The target is the sulfur reduction protein DsrE from Methanofollis.

Target sequence: MESYRAIFHLDESAKAPLVFANLGNLLDDLGGSVVVEVVANSEGVKAFLLTGQYTGRFREYAEQGVQFAVCANSLRALGFTRDDFPRAVRVVPSGVGEIVRRQAEGYAYIRP

Starting nanobody, numbered sequentially along its chain: EVQLVESGGGLVQPGGSLRLSCAASGFTFSLSVMSWVRQAPGKGLEWVATINSSSSWIDYVDSVKGRFTISRDNAKKSLYLQMNSLRAEDTAVYYCAAAALSDDSDGYPRLYRGQGTLVTVSS

Co-folded model of the target and the binder:
């Protein structure tokens, strides 16, 4: 029995609506057969801000088990800290490094 | 107890200006990212602007760029929104919002929003 694995790359916050729509479609299609992560870097990290415009959508998907990660280098460059983001968000050493590690683990890379 | 109190709303003609203020207490304001969000009658919440703790990074929703300016005074624990060239579609209740740690947090920030201040842009 094989599980599908997908990592979405969010590097522009303006793409967040498309990413969330594609997440919904993927979960409807594959259900419990897919493990999903969204990793943000650069300006994309602001889509996960607790005070941002997507906090409700974020919470909805986080409750369904979608994993969320933000690039530590991006947080420093933009003057954010871990405390600006919801509990469910992981801070990873680099967004691109996270993508490389997940692809090595068999995740499909999706850049909407 | 985290408190956010907005003020400065009112009735203004199109093309006019208003300055909103948000007085904050009960958390470390100088370390918090602050935002303005708004809700037009019968609509959902719309993000307007965000400013980081040092004011080194600021962003706006496209519809207000060039017309609205977010700023903060960390010594006065206050957040501001200068709104110029107001349009009818800017009519909304404006809220300030913060990610903050409070006495009852489990070490993670929570989202707080004030009661809001009404801005009406009408002829």
């Amino acid at each position: 029995m094989e599980s599908y694995r997908a990592i979405f790359h969010l590097d522009e916050s303006a793409k967040a609506p498309l990413v969330f729509a594609n997440l919904g479609n993927l979960l409807d299609d594959l259900g419990g057969s897919v493990v999903v992560e969204v990793v943000a870097n650069s300006e994309g990290v602001k889509a996960f801000l607790l005070t941002g415009q997507y906090t409700g959508r974020f919470r909805e998907y986080a409750e369904q088990g979608v994993q969320f990660a933000v690039c530590a280098n991006s947080l420093r460059a933009l003057g954010f800290t871990r405390d600006d983001f919801p509990r469910a968000v992981r801070v990873v050493p680099s967004g691109v490094g996270e993508i490389v590690r997940r692809q090595a683990e068999g995740y499909a890379y999706i850049r909407p | 107890e985290v408190q956010l109190v907005e003020s400065g709303g009112g009735l203004v003609q199109p093309g006019g200006s208003l300055r909103l203020s948000c007085a904050a207490s009960g958390f470390t304001f100088s370390l918090s990212v602050m935002s303005w969000v708004r809700q037009a009658p019968g609509k959902g919440l719309e993000w307007v602007a965000t400013i980081n703790s040092s004011s080194s990074w600021i962003d706006y929703v496209d519809s207000v760029k060039g017309r609205f300016t977010i700023s903060r005074d960390n010594a006065k624990k206050s957040l501001y929104l200068q709104m110029n060239s107001l349009r009818a579609e800017d009519t909304a209740v404006y809220y300030c919002a913060a990610a903050a740690l409070s006495d009852d947090s489990d070490g993670y920030p929570r989202l707080y929003r004030g009661q809001g201040t009404l801005v009406t842009v009408s002829s």

All structures and effects on binding described here are computational predictions, not measurements.

Round 1. The binder's Leu111, in CDR3, rests against target Leu50 and Thr51. Is L111Y predicted to be harmful or helpful to the complex?

Result: Very harmful. The variant cannot be placed reliably on the target, perhaps because tyrosine's ring is too large for the space that leucine fills. The starting design remains the incumbent, the best design so far.

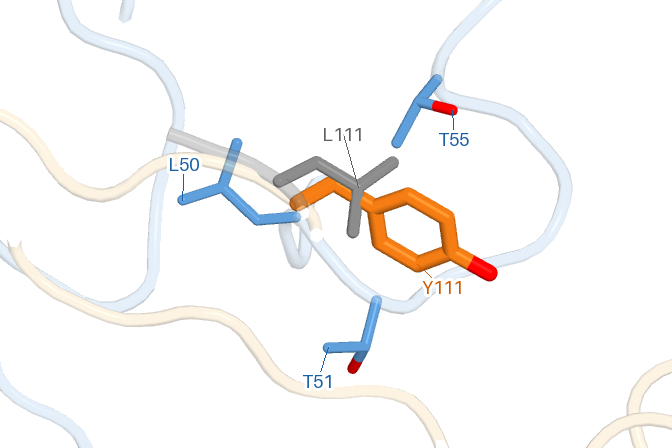
L111Y with target Leu50, Thr51 and Thr55, the old side chain in gray, the new one in orange and target residues in blue. The close-ups each come from a single predicted structure, whose polar contacts are dashed; a bond that most other predictions lack is treated as absent in the text.

Round 2. Pro109, also in the binder's CDR3, touches target Leu50 and Asp83. Does P109L leave the predicted affinity intact?

Result: No, it drops sharply, and no dependable complex emerges. Proline restricts the backbone and may hold the loop in a shape that fits the target, something leucine's hydrophobicity cannot replace.

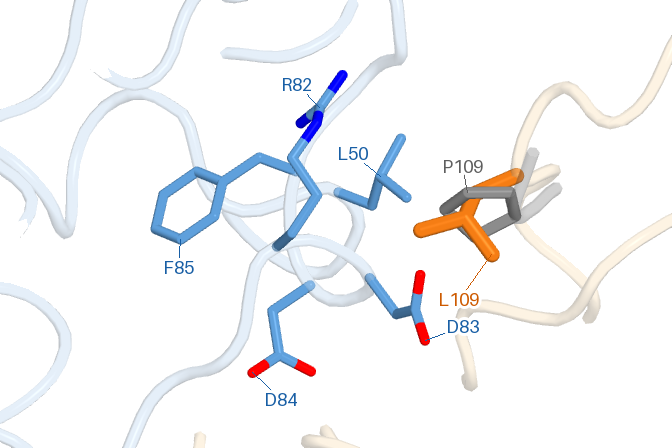
P109L with target residues including Leu50, Asp83 and Phe85.

Round 3. Asp106 in the binder's CDR3 forms a salt bridge with target Arg87. Is D106Y positive, negative or null for modelled affinity?

Result: Negative, most likely. The binder's placement becomes uncertain. Tyrosine has no negative charge to pair with arginine, so losing the salt bridge is a plausible cause.

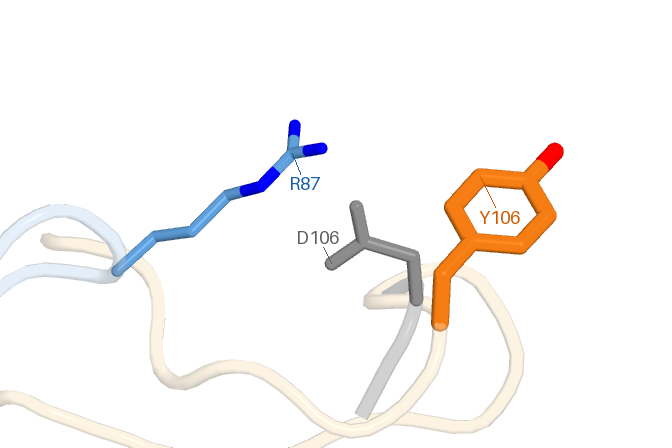
D106Y with target Arg87.

Round 4. The binder's Val33, in CDR1, lies against target Phe80 and Asp84. True or false: V33D strengthens predicted binding?

Result: False; computed binding gets much weaker, with no trustworthy arrangement of the two proteins. Aspartate would put a negative charge beside both a nonpolar ring and another carboxylate, which probably costs it hydration and adds repulsion.

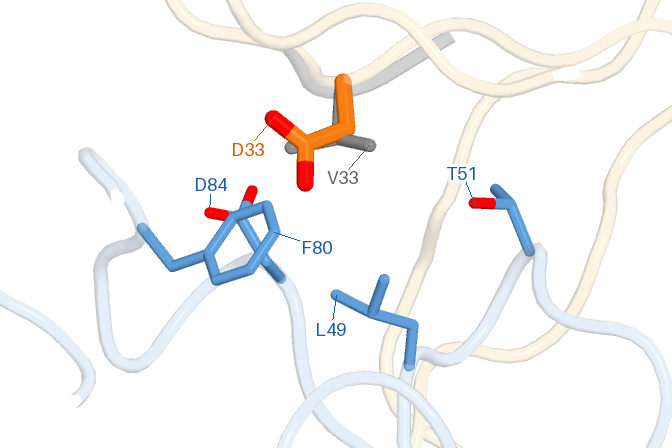
V33D laid onto the earlier design's pose, with target Leu49, Thr51, Phe80 and Asp84.

Round 5. Tyr108 in the binder's CDR3 leans on target Arg87. Is Y108E expected to harm or help the complex?

Result: Neither; it is roughly neutral. Glu108 still touches Arg87, though without a salt bridge. Elsewhere, binder Trp47 loses contact with target Gly52, and binder Leu111 with target Leu50. A favorable charge near the arginine may offset those losses. The substitution is not carried forward.

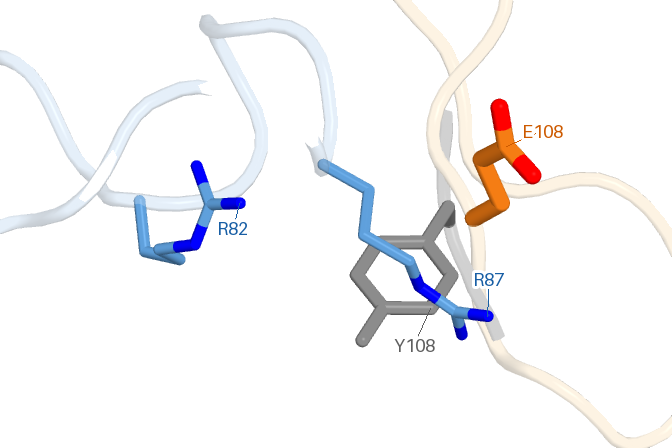
Y108E with target Arg82 and Arg87.

Round 6. Y108F removes only the hydroxyl from the same binder tyrosine beside target Arg87. Does the modelled affinity stay intact?

Result: No, it falls steeply, and the binder has no clear position on the target. It is tempting to call the hydroxyl essential, but no hydrogen bond from it to the target is seen, and glutamate is tolerated here. The contacts do not explain this loss.

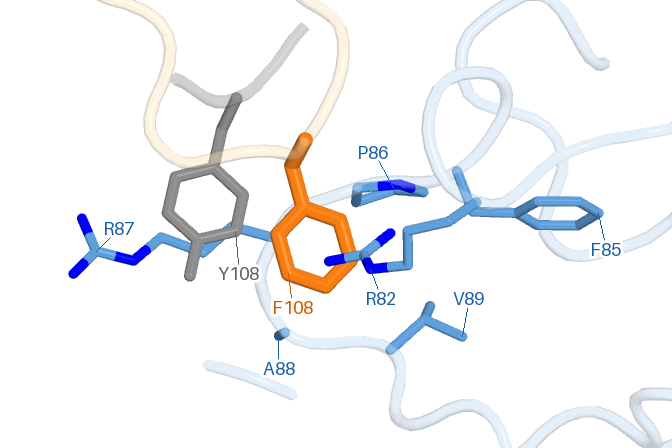
Y108F laid onto the earlier design's pose, with target residues including Arg82, Phe85 and Arg87.

Round 7. The binder's Trp57, in CDR2, sits against target Lys46 and Phe80. How does W57F rate for predicted affinity: positive, negative or null?

Result: Positive, most likely. Phe57 keeps both partners, so the contacts alone do not account for the gain, although the smaller ring may settle against them more easily. The W57F variant becomes the incumbent.

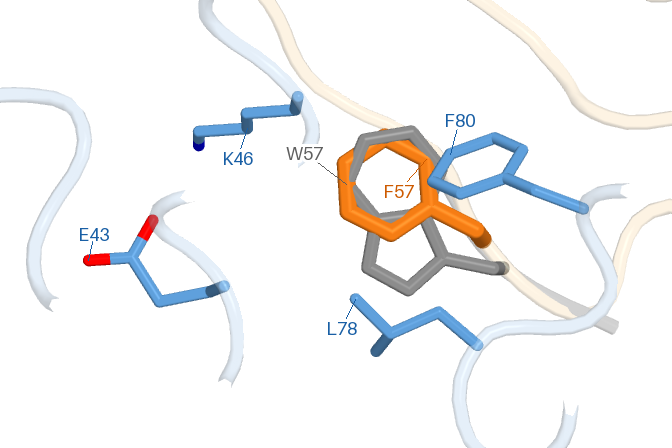
W57F with target Glu43, Lys46, Leu78 and Phe80.

Round 8. Leu31 in the binder's CDR1 only grazes target Asp84. True or false: L31S strengthens modelled binding?

Result: True, predicted binding improves. Ser31 is just as marginal a neighbor of Asp84, but binder Phe57 now also reaches target Leu78. A small polar residue may suit this edge of the interface better than a hydrophobic one with little to cover, or may let the loops settle differently. L31S joins W57F in the incumbent.

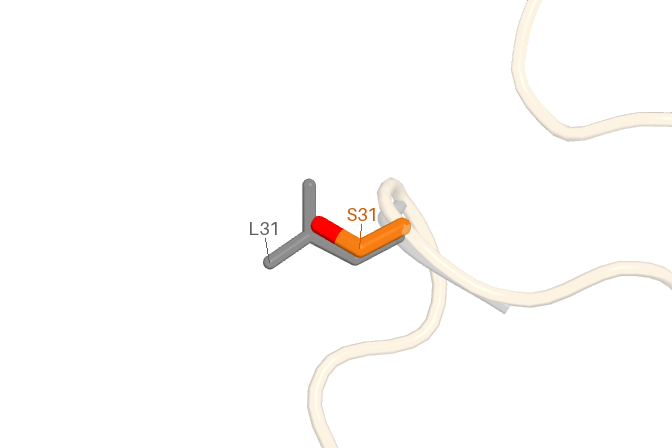
L31S, with no target residue close enough to be drawn.

Round 9. The binder's Asn52, in CDR2, hydrogen-bonds to the backbone of target Leu78 and touches Phe80. Is N52T harmful or helpful to the predicted complex?

Result: Harmful, by a wide margin, and no convincing binding mode is found. Threonine is also polar, but it is shorter and branches close to the backbone, so it probably cannot reach where the asparagine amide does. Asn52 stays.

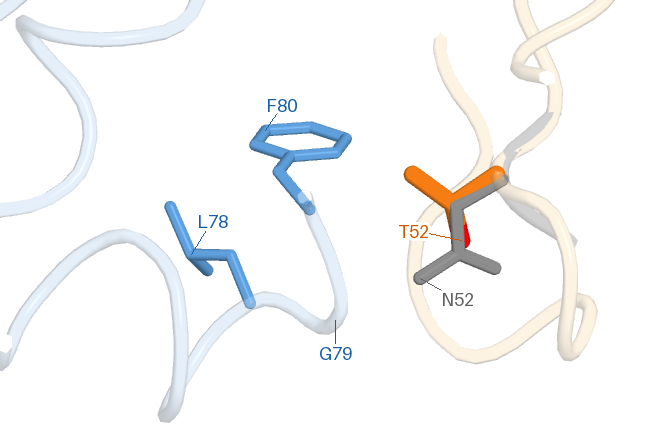
N52T laid onto the earlier design's pose, with target Leu78, Gly79 and Phe80.

Round 10. Ala98, at the base of the binder's CDR3, makes only glancing contact with target Thr51. Does A98D preserve the computed affinity?

Result: No, it drops heavily, leaving the geometry of the complex in doubt. So faint a contact explains little. One possibility is that a larger, charged side chain disturbs the nanobody's own packing where the loop begins.

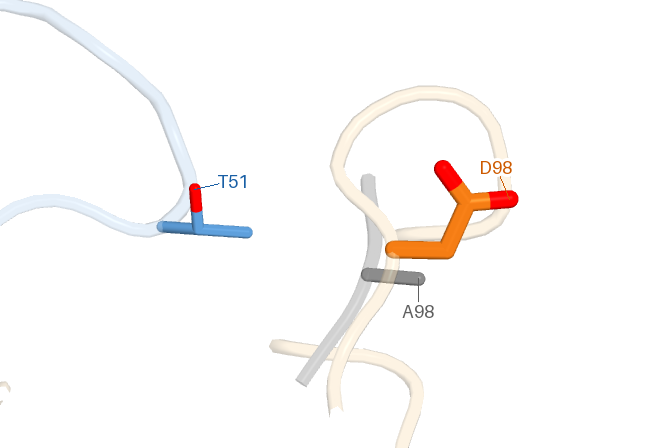
A98D with target Thr51.

Round 11. Leu101 in the binder's CDR3 just brushes target Asp83. Is L101K positive, negative or null for expected affinity?

Result: Positive, most likely. Lys101 lies against Asp83 and forms a salt bridge with it. The gain probably comes from giving this carboxylate an oppositely charged partner long enough to reach it. The incumbent now carries W57F, L31S and L101K.

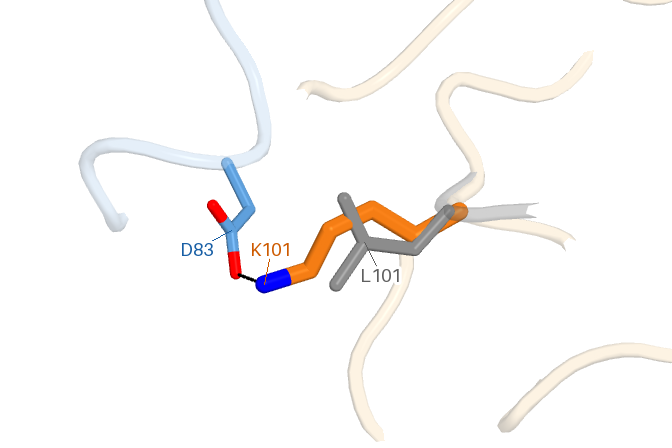
L101K with target Asp83.

Round 12. The binder's Ala99, in CDR3, is tucked against target Leu50 and Asp84. True or false: A99H strengthens computed binding?

Result: False; predicted binding is far weaker, and the variant does not dock convincingly. A space that suits a methyl group probably has no room for an imidazole ring.

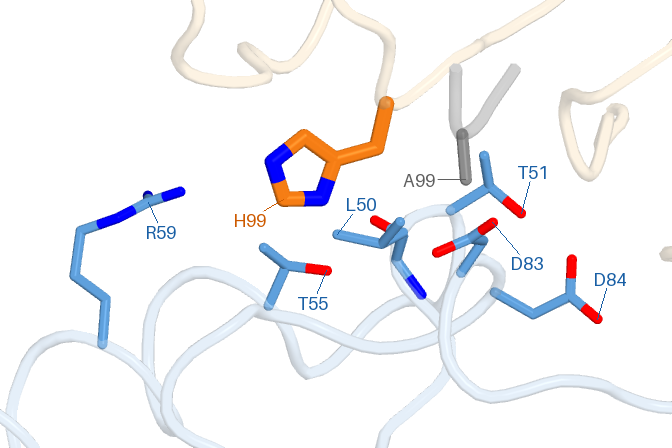
A99H with target residues including Leu50, Thr51, Asp83 and Asp84.

Round 13. In the incumbent, binder Tyr108 still rests on target Arg87. Does Y108Q harm or help the modelled complex?

Result: It harms it. Gln108 keeps the contact with Arg87, but the salt bridge between that arginine and binder Asp106 disappears. This suggests that the residue at 108 influences how well the charged pair lines up.

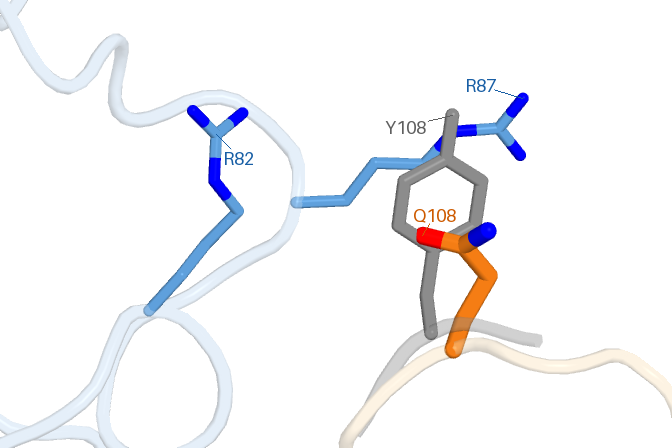
Y108Q with target Arg82 and Arg87.

Round 14. Y108K puts lysine in place of the same binder tyrosine, next to target Arg87. Does it leave the predicted affinity intact?

Result: No, it drops greatly. Lys108 touches Arg87, bringing two positive charges together, and a new contact between binder Asn52 and target Gly79 does not compensate. Repulsion is a likely cause and fits the milder outcomes with glutamine and glutamate, though it cannot explain the result with phenylalanine. Tyr108 stays.

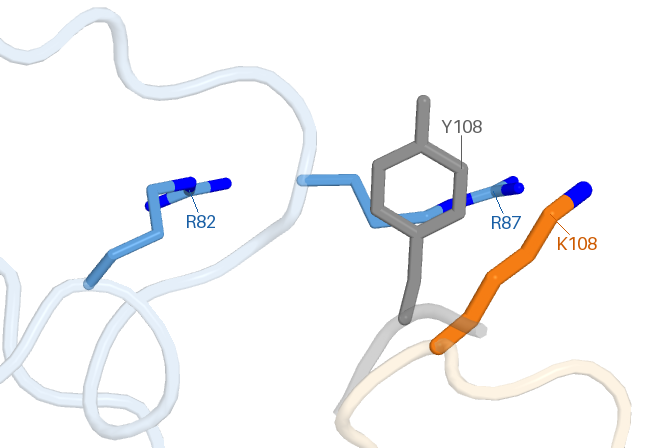
Y108K with target Arg82 and Arg87.

Round 15. The binder's Leu111 remains in contact with target Leu50 and Thr51. How does L111H rate for computed affinity: positive, negative or null?

Result: Negative, most likely. His111 keeps both neighbors and adds a hydrogen bond to the Leu50 backbone, while binder Trp47 loses contact with target Gly52. Together with the tyrosine result, this suggests that a flat ring with polar atoms fits here less well than leucine, even when it gains a hydrogen bond.

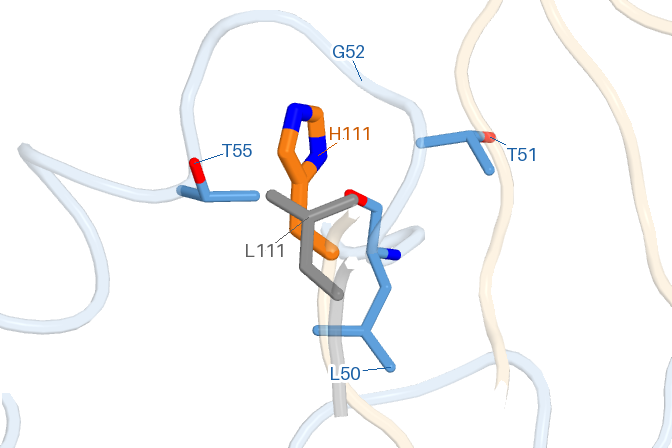
L111H with target Leu50, Thr51, Gly52 and Thr55.

Round 16. The binder's Pro109 still meets target Leu50 and Asp83. True or false: P109I strengthens predicted binding?

Result: False; modelled binding weakens greatly, and the interface is too uncertain to describe. With isoleucine and leucine both faring badly, proline's compact ring or its hold on the backbone probably matters more than hydrophobic bulk.

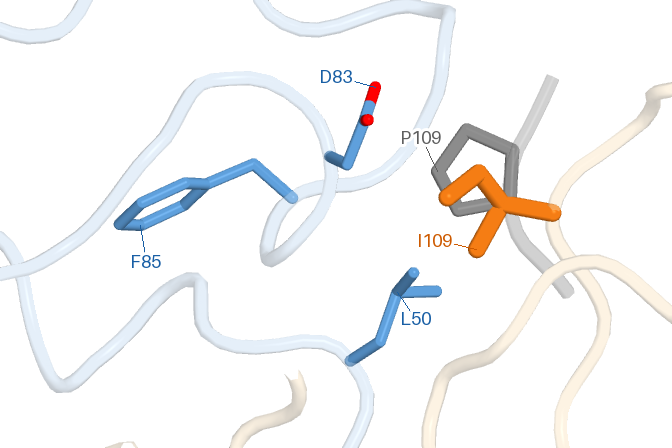
P109I with target Leu50, Asp83 and Phe85.

Round 17. The binder's Phe57 contacts target Lys46, Leu78 and Phe80. Is F57Y predicted to be harmful or helpful to the complex?

Result: Harmful. Tyr57 retains those contacts and adds a hydrogen bond to Lys46, so the contacts offer no direct explanation. Both tyrosine and tryptophan are larger than phenylalanine and carry a polar group, and accommodating either may cost more than it returns. Phe57 stays.

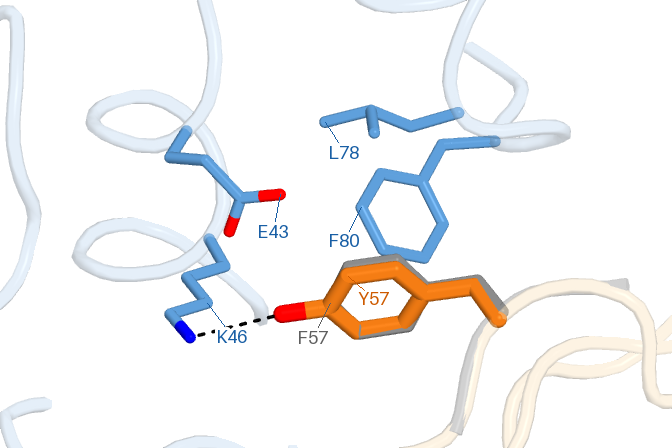
F57Y with target Glu43, Lys46, Leu78 and Phe80.

The best design overall is the incumbent from round 11, carrying L31S, W57F and L101K. It is predicted to bind far better than the starting design, and its interface is modelled with confidence.

Final sequence: EVQLVESGGGLVQPGGSLRLSCAASGFTFSSSVMSWVRQAPGKGLEWVATINSSSSFIDYVDSVKGRFTISRDNAKKSLYLQMNSLRAEDTAVYYCAAAAKSDDSDGYPRLYRGQGTLVTVSS

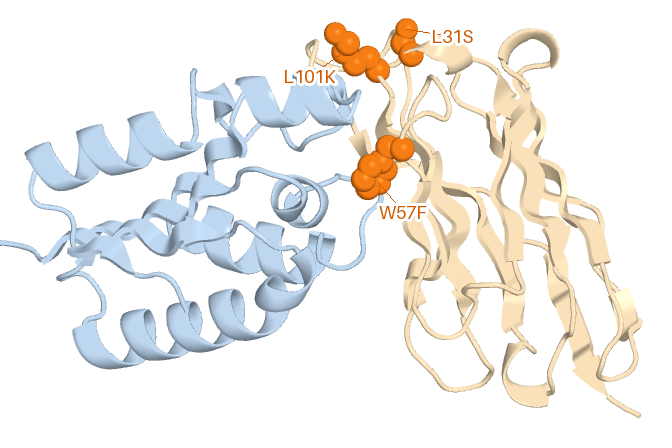
The whole final complex, with the target in pale blue, the binder in pale orange and the side chains that differ from the start as orange spheres.

The predictions favor a binder that meets this target's nonpolar residues with compact, closely fitting side chains. Around target Leu50 and Thr51, these are the binder's Ala97, Ala99, Pro109 and Leu111. Around target Leu78 and Phe80, they are the binder's Val33 and Phe57, with phenylalanine preferred to tryptophan or tyrosine. Beside them, binder Asn52 supplies an amide and hydrogen-bonds to the backbone of target Leu78 and Gly79.

They also favor opposite charges for the target's charged residues: binder Lys101 for Asp83, and binder Asp106 for Arg87. At binder position 108, tyrosine is matched only by glutamate, tried on the starting design, and at the peripheral position 31 serine does better than leucine. Binder Asp59 pairs with target Lys46, binder Ser35 hydrogen-bonds to target Thr51, and binder Trp47 covers target Gly52 and Gln53, but these positions, like Ala97, are untested.

The changes to avoid, according to the predictions, are bulky rings at binder positions 99 and 111, aspartate at 33 or 98, leucine or isoleucine in place of Pro109, threonine at 52, tyrosine at 106, and lysine, glutamine or phenylalanine at 108. An extra hydrogen bond is not sufficient reason for a substitution, since His111 and Tyr57 each gain one and both lower the predicted affinity.